Single edits to a nanobody designed against carboxylesterase 2

The starting design was a 124-residue nanobody (VHH), modelled with all three complementarity-determining regions (CDRs) and part of its framework resting against carboxylesterase 2. Every structure described here, like every gain, loss or lack of change in binding, was computed rather than measured.

Target sequence: MAEPVEIDRAAVRWTRQDEALPLLVLLHGYGSDERDLFSLVPFLPEGVTVASLPAPLGAPWPMPGRSWYPIDELERRDPASVTAAAEAVLRWLDAEAADAPSIALLGFSQGASVALQTAREDPARIAAVVNLSGYAAPGDLPGDAALRERRTPVFWGRGSRDDVIPPALIVHTAQWLPEHSELTGRVYPGLTHSVSEEELADVRRFLDGWLDGLQAPAPEDPLDG

Starting nanobody sequence: QVQLVETGGGLVQPGGSLRLSCTASGFHIVLHAMNWVRQAPGKGLEWLSLIASLSIIASYADSVKGRFTISRDNAKNTLYLQMNSLQPDDTAVYFCARSKDNSRSRDVNYLDHWGQGTQVTVSS

Here is the predicted structure of the unmutated complex.
């Protein structure tokens, strides 16, 4: 059984908190920290609270930065460790975001894989996922049936020249996501394992769709008549 | 218009320290692999260091490993090179440069935008 891990609540970076606003949670990549994706806030929609979480593990010495789950010397990724990271995110949401009206996750690389795993662990909790250069971990999870029914919106962007994500995981994810989400997917020609401004513009449109879906049209005021 | 402007060069005694800055405009440095390169008098270009996009993972040439530290401040759109334990053979013009296509190659031919450079002179 993978050992539980915890988000350092004091290290989370926040935009101005407003419990009436939807929450967008950012999950950084391997060897990064809560500051890098937080710098993308100007590209993201207004009208949300943004929280950028530090991954719970330190990267292996002497590498700086943080890690969501280990990647061993054979570049293997244990699904149980991905699940442990997702459970830490869910416990953090329970502690810090219990009253948020809607929650979306955005992750890059390792953080994107955790974002997808989090939605699989608690499908009702997560309204949308932005998967930047990540993957769906192989194996069945109990929440997968609920995702097939809900068709949670997922954006999946990746570079055509990304040589960091193993091809087998790309193929698996390409087969898995259409069955378990309402998928908006795009491969960016020439892009490596990174994120472009063009991709961020597409992400913004996707997130605008999430936010528009939360705002039911205001009923016409019947007293006008 | 992509522009890179280096500052912080100057004269320093052997054993001293300097911090170089490179302010970028026309793009966001967090989205690009960013590099430091130097050219000593009469010598070719020497790649020194890279910081990866959306990461704090950095790599260094053996000649500067342990003495130089690359970093960036995303809010200021500024790349830094902290140089410690400077020696006379560190005397050079120092350039910041952006990787073409976010390449992590140490080959300076994969750098598509360069600053004008800042002179560092290590002398007593």
């Amino acid at each position: 059984m993978a050992e539980p891990v915890e988000i350092d609540r004091a290290a989370v970076r926040w935009t101005r908190q407003d419990e009436a606003l939807p929450l967008l949670v950012l999950l950084h990549g391997y060897g990064s920290d809560e500051r890098d994706l937080f710098s993308l806030v100007p590209f993201l929609p207004e009208g949300v609270t943004v929280a950028s979480l530090p991954a719970p593990l330190g990267a292996p010495w002497p590498m700086p930065g943080r890690s969501w789950y280990p990647i061993d010397e054979l570049e293997r990724r244990d699904p149980a460790s991905v699940t442990a990271a997702a459970e830490a995110v869910l416990r953090w949401l329970d502690a810090e975001a219990a009253d948020a009206p809607s929650i979306a996750l955005l992750g890059f690389s390792q953080g994107a894989s955790v974002a997808l795993q989090t939605a699989r662990e608690d499908p009702a909790r997560i309204a949308a996922v932005v998967n930047l250069s990540g993957y769906a971990a192989p194996g069945d999870l109990p929440g997968d049936a609920a995702l097939r029914e809900r068709r949670t919106p997922v954006f999946w962007g990746r570079g055509s020249r990304d040589d960091v994500i193993p091809p087998a995981l790309i193929v698996h994810t390409a087969q898995w996501l259409p069955e378990h989400s309402e998928l908006t997917g795009r491969v960016y020609p020439g892009l490596t394992h990174s994120v472009s401004e063009e991709e961020l513009a597409d992400v913004r449109r996707f997130l605008d769709g999430w936010l528009d879906g939360l705002q039911a049209p205001a009923p016409e005021d019947p007293l006008d008549g | 218009q992509v522009q890179l402007v280096e500052t912080g060069g100057g004269l320093v005694q052997p054993g001293g320290s300097l911090r170089l800055s490179c302010t970028a405009s026309g793009f966001h440095i967090v989205l690009h692999a960013m590099n430091w390169v130097r050219q000593a008098p009469g010598k070719g270009l020497e790649w020194l260091s890279l910081i990866a996009s959306l990461s704090i993972i950095a790599s260094y040439a053996d000649s500067v490993k342990g003495r130089f530290t690359i970093s960036r401040d995303n809010a200021k759109n500024t790349l830094y090179l902290q140089m410690n334990s400077l020696q006379p053979d560190d005397t050079a013009v120092y350039f910041c440069a952006r990787s073409k296509d976010n390449s992590r190659s140490r080959d300076v031919n994969y750098l598509d935008h360069w600053g004008q450079g800042t002179q560092v002179t290590v002398s007593s």

Residues were numbered sequentially along each chain, without an antibody numbering scheme. In the binder's CDR1, His28 lay against target Phe43, and Leu31 against target Glu197 and Leu200. In CDR2, Leu54 met a hydrophobic patch formed by target Leu40, Phe108 and Val195, while binder Ser55, Ile56 and Ile57 engaged the target loops around Gly31 and Met63. Framework residues Arg72 and Asn74 made polar contacts with target Asp36. In CDR3, Asp101 formed a salt bridge with target Arg161, and Asn102 a hydrogen bond with target Ser194.

Round 1 changed binder leucine 54 to isoleucine, which was predicted to diminish binding. The side chain still touched target Leu40 and Val195 but exchanged Phe108 for Leu37. Nearby, binder Ile56 lost its backbone hydrogen bond with target Gly31, and binder Ile57 left target Met63. Isoleucine branches at the beta carbon, next to the backbone, and may have shifted the loop.

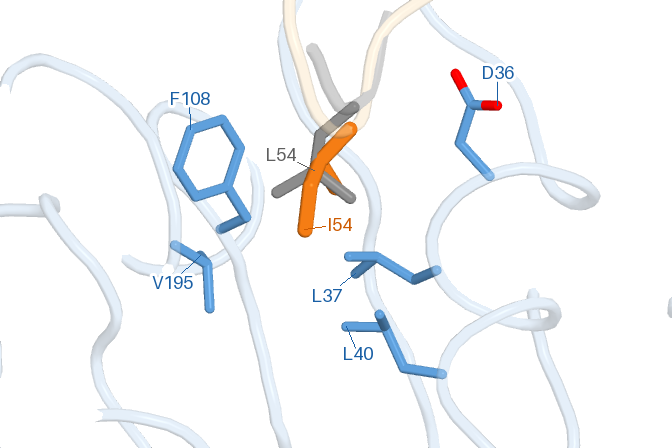
Binder leucine 54 (gray) to isoleucine (orange), with target residues including Leu40, Phe108 and Val195 in blue. Each close-up shows one of several predicted models, with close polar atoms joined by dashes; a bond that most other predictions lack is treated as absent in the text.

In round 2, binder histidine 28 to tyrosine was predicted to boost binding. Tyr28 kept the contact with target Phe43 and also reached Glu197, suggesting that the longer aromatic side chain spanned these two helical residues. Target Ser194 also gained hydrogen bonds with binder Ser53 and the backbone of binder Leu31. This design became the parent sequence, on which further edits were made and against which they were judged.

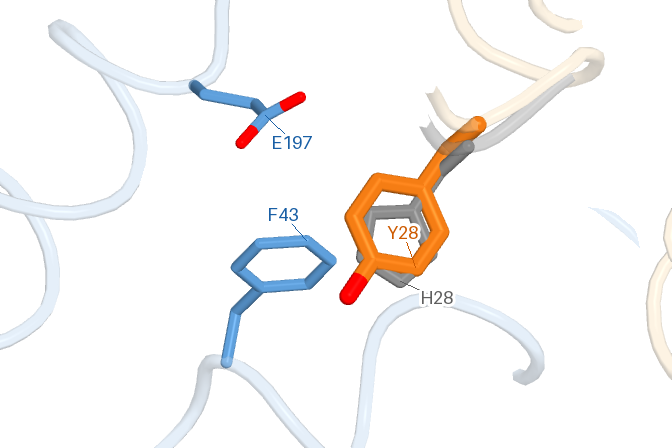
Binder histidine 28 to tyrosine, with target Phe43 and Glu197.

Round 3 took binder leucine 31 to isoleucine, and predicted binding diminished. Like the leucine in the parent sequence, Ile31 touched target Val195 and Leu200, but its backbone no longer bonded to Ser194. Binder Tyr28 also lost target Glu197, so the altered branching may have displaced CDR1.

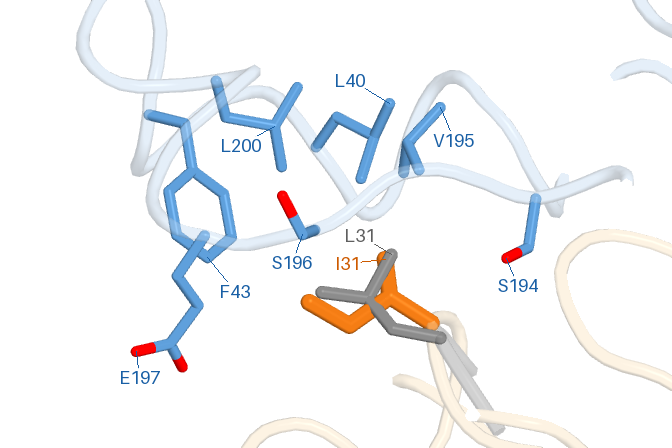
Binder leucine 31 to isoleucine, with target residues including Ser194, Val195 and Leu200.

Binder isoleucine 57 to phenylalanine, in round 4, was predicted to diminish binding. Ile57 had rested on both Gly31 and Met63 of the target, whereas the ring met only Met63. The hydrogen bond from binder Ser53 to target Ser194 and the salt bridge from binder Asp101 to target Arg161 also disappeared.

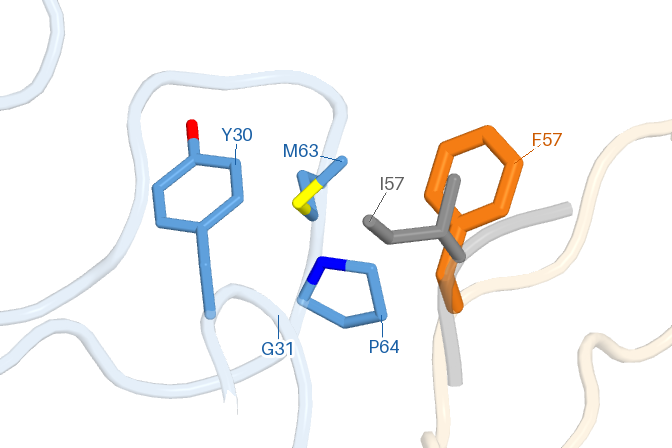
Binder isoleucine 57 to phenylalanine, with target Tyr30, Gly31, Met63 and Pro64.

Round 5 repeated binder leucine 54 to isoleucine, now alongside Tyr28, and the edit was predicted to diminish binding greatly. Both side chains touched target Phe108 and Val195. However, hydrogen bonds were lost between binder Ser55 and target Gly31, and between binder Leu31 and target Ser194. The cost may therefore have come from disturbing the surrounding interface.

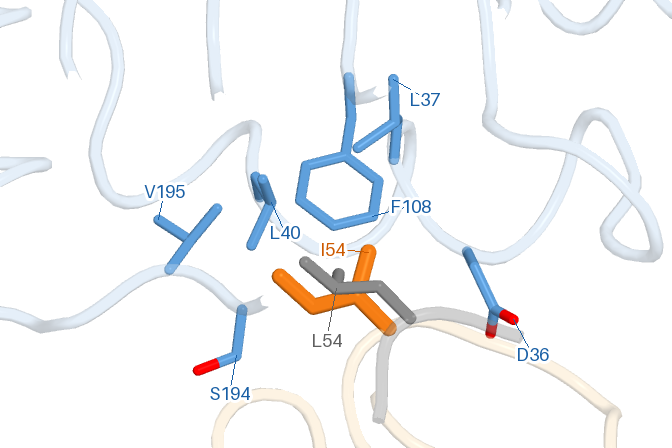
Binder leucine 54 to isoleucine, with target residues including Phe108, Ser194 and Val195.

For round 6, binder isoleucine 57 to arginine, the prediction was diminished binding. The long, charged side chain retained target Met63 but lost Gly31, as phenylalanine had. Contacts in CDR1 also shifted, with binder Tyr28 leaving target Glu197 and binder Leu31 losing its hydrogen bond to target Ser194.

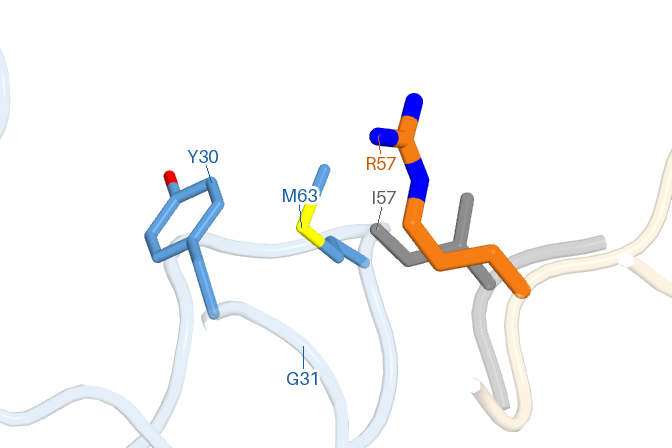
Binder isoleucine 57 to arginine, with target Tyr30, Gly31 and Met63.

Round 7 changed binder serine 53 to tryptophan and was predicted to diminish binding sharply. Ser53 had formed a hydrogen bond with target Ser194. The edited nanobody could not be placed reliably on the target, so its contacts were unknown, although crowding by the large indole ring was a plausible cause.

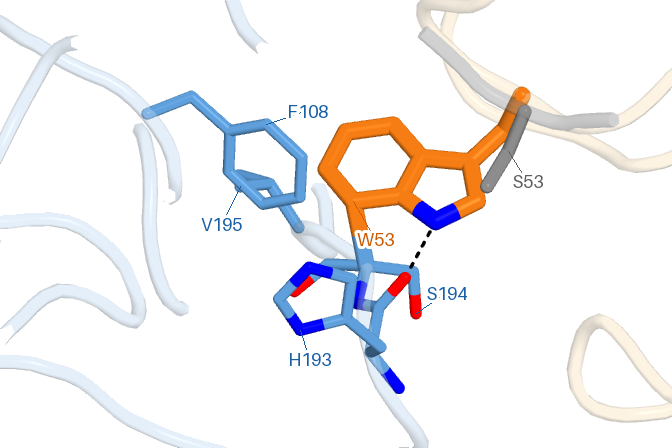
Binder serine 53 to tryptophan, with target Phe108, His193, Ser194 and Val195.

In round 8, binder isoleucine 57 to serine was predicted to diminish binding. Serine lost target Met63 and only grazed Gly31. With no changes in contacts elsewhere, the simplest reading was that the small polar side chain could not replace the nonpolar surface of isoleucine.

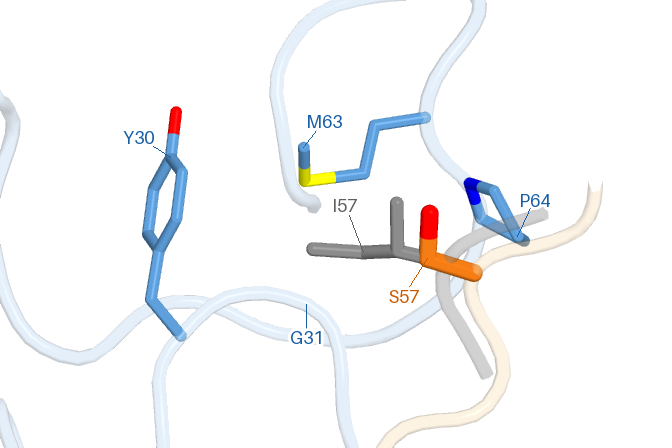
Binder isoleucine 57 to serine, with target Tyr30, Gly31, Met63 and Pro64.

Round 9, binder isoleucine 57 to tryptophan, diminished predicted binding. The indole touched target Met63 but not Gly31, and binder Leu31 and Ser53 both lost their hydrogen bonds to target Ser194. Aromatic, charged and small replacements had all loosened the contact with target Gly31, suggesting that isoleucine had a suitable shape to meet both target loops at once.

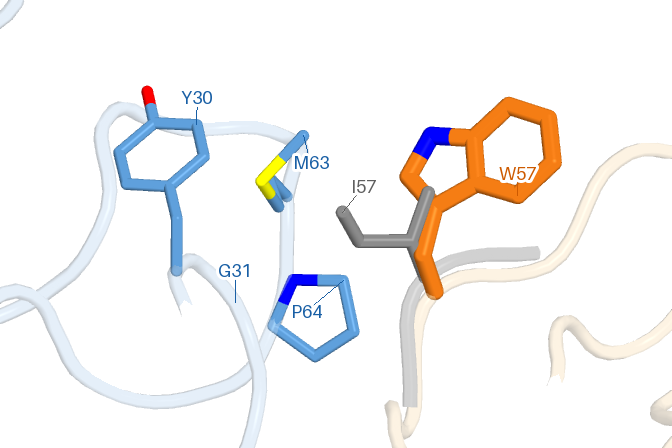
Binder isoleucine 57 to tryptophan, with target Tyr30, Gly31, Met63 and Pro64.

Binder asparagine 102 to glycine, in round 10, was predicted to leave binding essentially unchanged. This CDR3 position gave up its hydrogen bond to target Ser194, while its backbone formed one with target Thr192, perhaps in compensation. The edit was not retained.

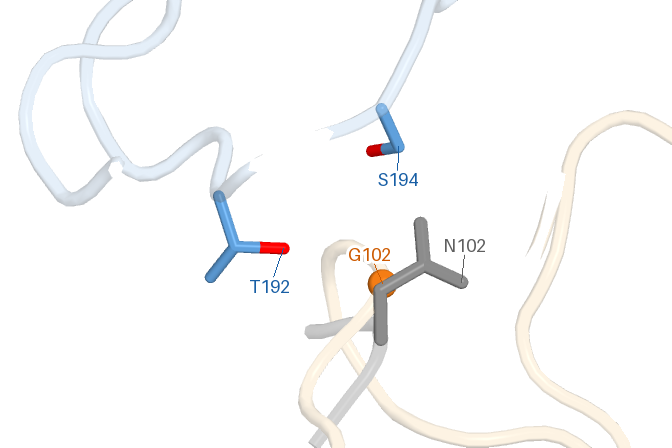
Binder asparagine 102 to glycine, with target Thr192 and Ser194.

Round 11 changed binder isoleucine 56 to glutamine, which was predicted to boost binding. Gln56 preserved the backbone hydrogen bond with target Gly31 and the contact with Pro64, though not with Gly65, and added a hydrogen bond to target Asp36. An amide can donate a hydrogen bond to a carboxylate, as a hydrocarbon cannot, and this may have outweighed the loss of the bond between binder Ser55 and target Gly31. Gln56 joined Tyr28 in the parent sequence.

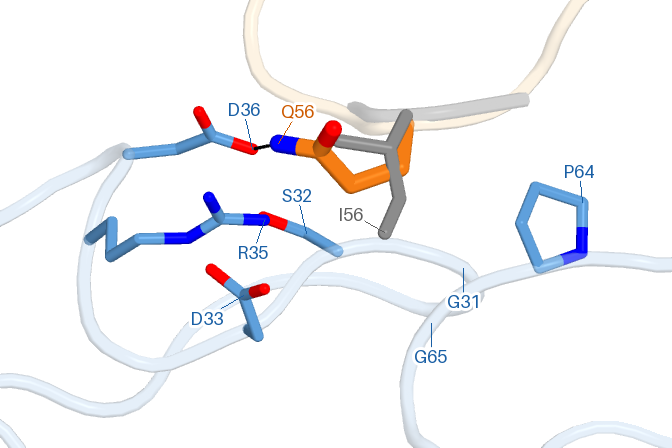
Binder isoleucine 56 to glutamine, with target residues including Gly31, Arg35, Asp36 and Pro64.

In round 12, binder leucine 54 to methionine had a neutral predicted effect. Methionine maintained the packing against target Phe108 and Val195, although the position lost its contact with target Ser194 and its backbone hydrogen bond to target Ser32. A flexible hydrophobic chain without beta branching seemed an adequate substitute. The parent sequence kept leucine.

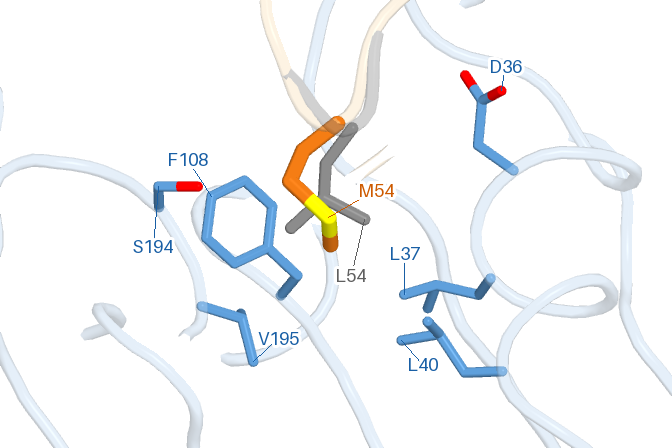
Binder leucine 54 to methionine, with target residues including Phe108, Ser194 and Val195.

Round 13 took binder asparagine 109 to aspartate, with no appreciable change in predicted binding. Neither residue made a persistent contact with the target from this CDR3 position, which probably explained the tolerance of a new charge. Asparagine was kept.

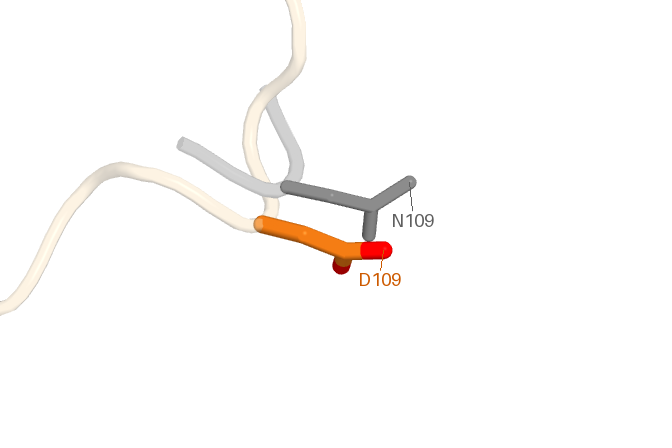
Binder asparagine 109 to aspartate, with no target residue near enough to be drawn.

Binder leucine 54 to threonine, in round 14, was predicted to diminish binding greatly. Where leucine had packed against target Phe108, Ser194 and Val195, threonine only brushed Ser32, Asp36 and Phe108. Binder Ser53 also lost its hydrogen bond to target Ser194. Being short, polar and beta-branched, threonine probably left the hydrophobic patch poorly covered.

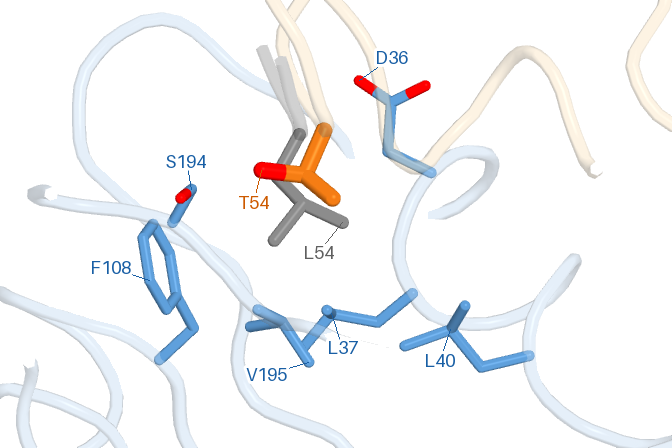
Binder leucine 54 to threonine, with target residues including Asp36, Phe108 and Val195.

Round 15 changed binder serine 53 to tyrosine, and binding was predicted to diminish. In place of the hydrogen bond to target Ser194, tyrosine bonded to the backbone of target His193 and lay against both residues. Binder Gln56 also gained a hydrogen bond to target Arg35. These added contacts did not explain the decline, although the results for tyrosine and tryptophan together suggested that bulky rings fitted poorly here.

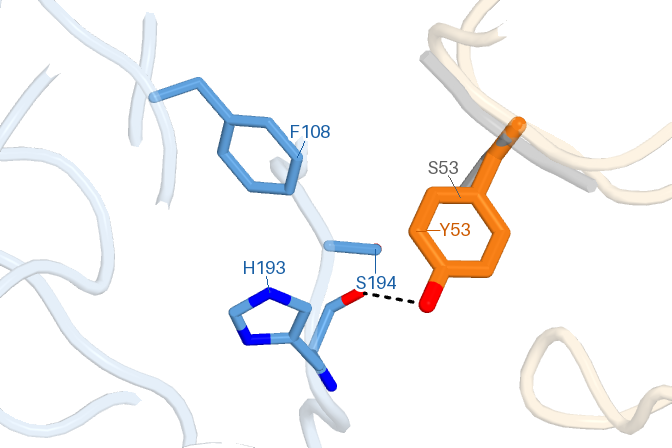
Binder serine 53 to tyrosine, with target Phe108, His193 and Ser194.

In round 16, binder tyrosine 28 to asparagine was predicted to diminish binding. Like the original histidine, asparagine touched target Phe43 without reaching Glu197. This supported the inference that the greater reach and surface of tyrosine were useful.

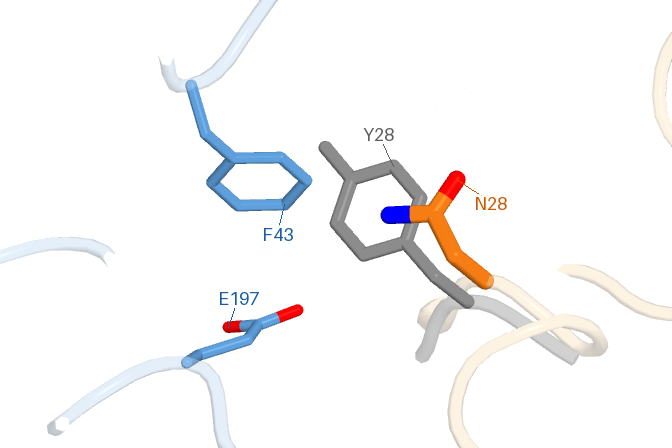
Binder tyrosine 28 to asparagine, with target Phe43 and Glu197.

Round 17, binder alanine 33 to aspartate, was predicted to boost binding. Neither residue at this CDR1 position touched the target consistently. Elsewhere, the backbone of binder Asn102 gained a hydrogen bond to target Thr192, while binder Ser53 lost its bond to target Ser194. An indirect effect on the loops was possible, but the contacts offered no clear explanation. Asp33 entered the parent sequence.

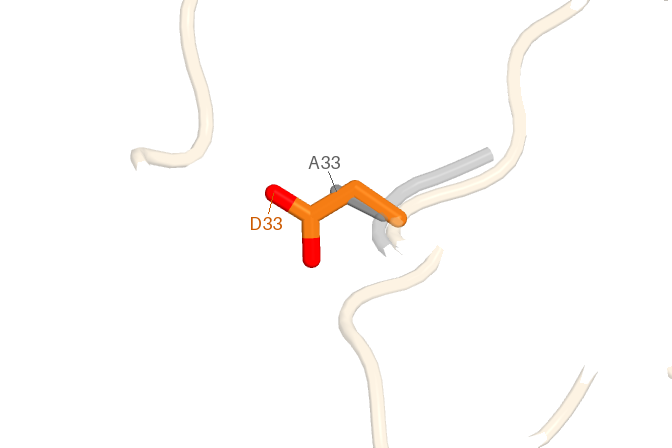
Binder alanine 33 to aspartate, with no target residue near enough to be drawn.

The best design overall combined histidine 28 to tyrosine, isoleucine 56 to glutamine and alanine 33 to aspartate. Together these edits were predicted to boost binding greatly over the starting design, and the interface was modelled with confidence.

Final nanobody sequence: QVQLVETGGGLVQPGGSLRLSCTASGFYIVLHDMNWVRQAPGKGLEWLSLIASLSQIASYADSVKGRFTISRDNAKNTLYLQMNSLQPDDTAVYFCARSKDNSRSRDVNYLDHWGQGTQVTVSS

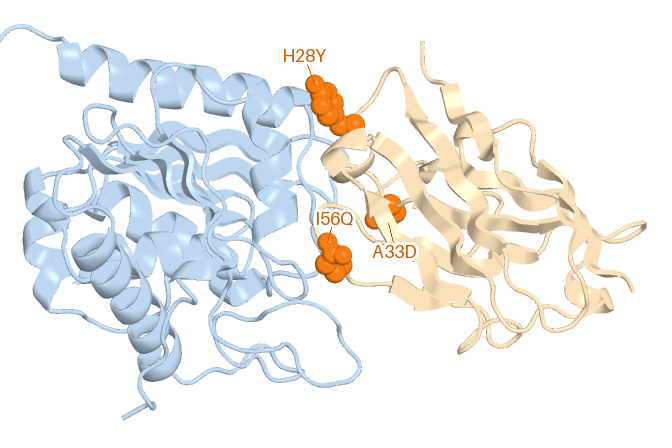
The whole final complex, with the target in pale blue, the binder in pale orange and the edited binder side chains Tyr28, Asp33 and Gln56 as orange spheres.

Against this target, the predictions favored hydrophobic side chains of particular shapes. Binder position 54 suited leucine or methionine against target Phe108 and Val195, and position 57 suited isoleucine across target Gly31 and Met63. Leucine was preferred at binder position 31, which ended against target Leu40, Phe43 and Leu200. Tyrosine was preferred at binder position 28 beside target Phe43, although its contact with Glu197 was absent from the final model.

Among polar residues, the predictions favored glutamine at binder position 56, which in the final model bonded to target Arg35 and Asp36, along with a small serine at binder position 53 and, for unclear reasons, aspartate at 33. Binder Arg72 and Asn74 at target Asp36, and binder Asp101 at target Arg161, supplied further polar contacts but were never tested by an edit. The predictions disfavored beta branching at binder positions 31 and 54, bulky aromatics at 53, shorter side chains at 28, and both the larger and the smaller replacements tried at 57.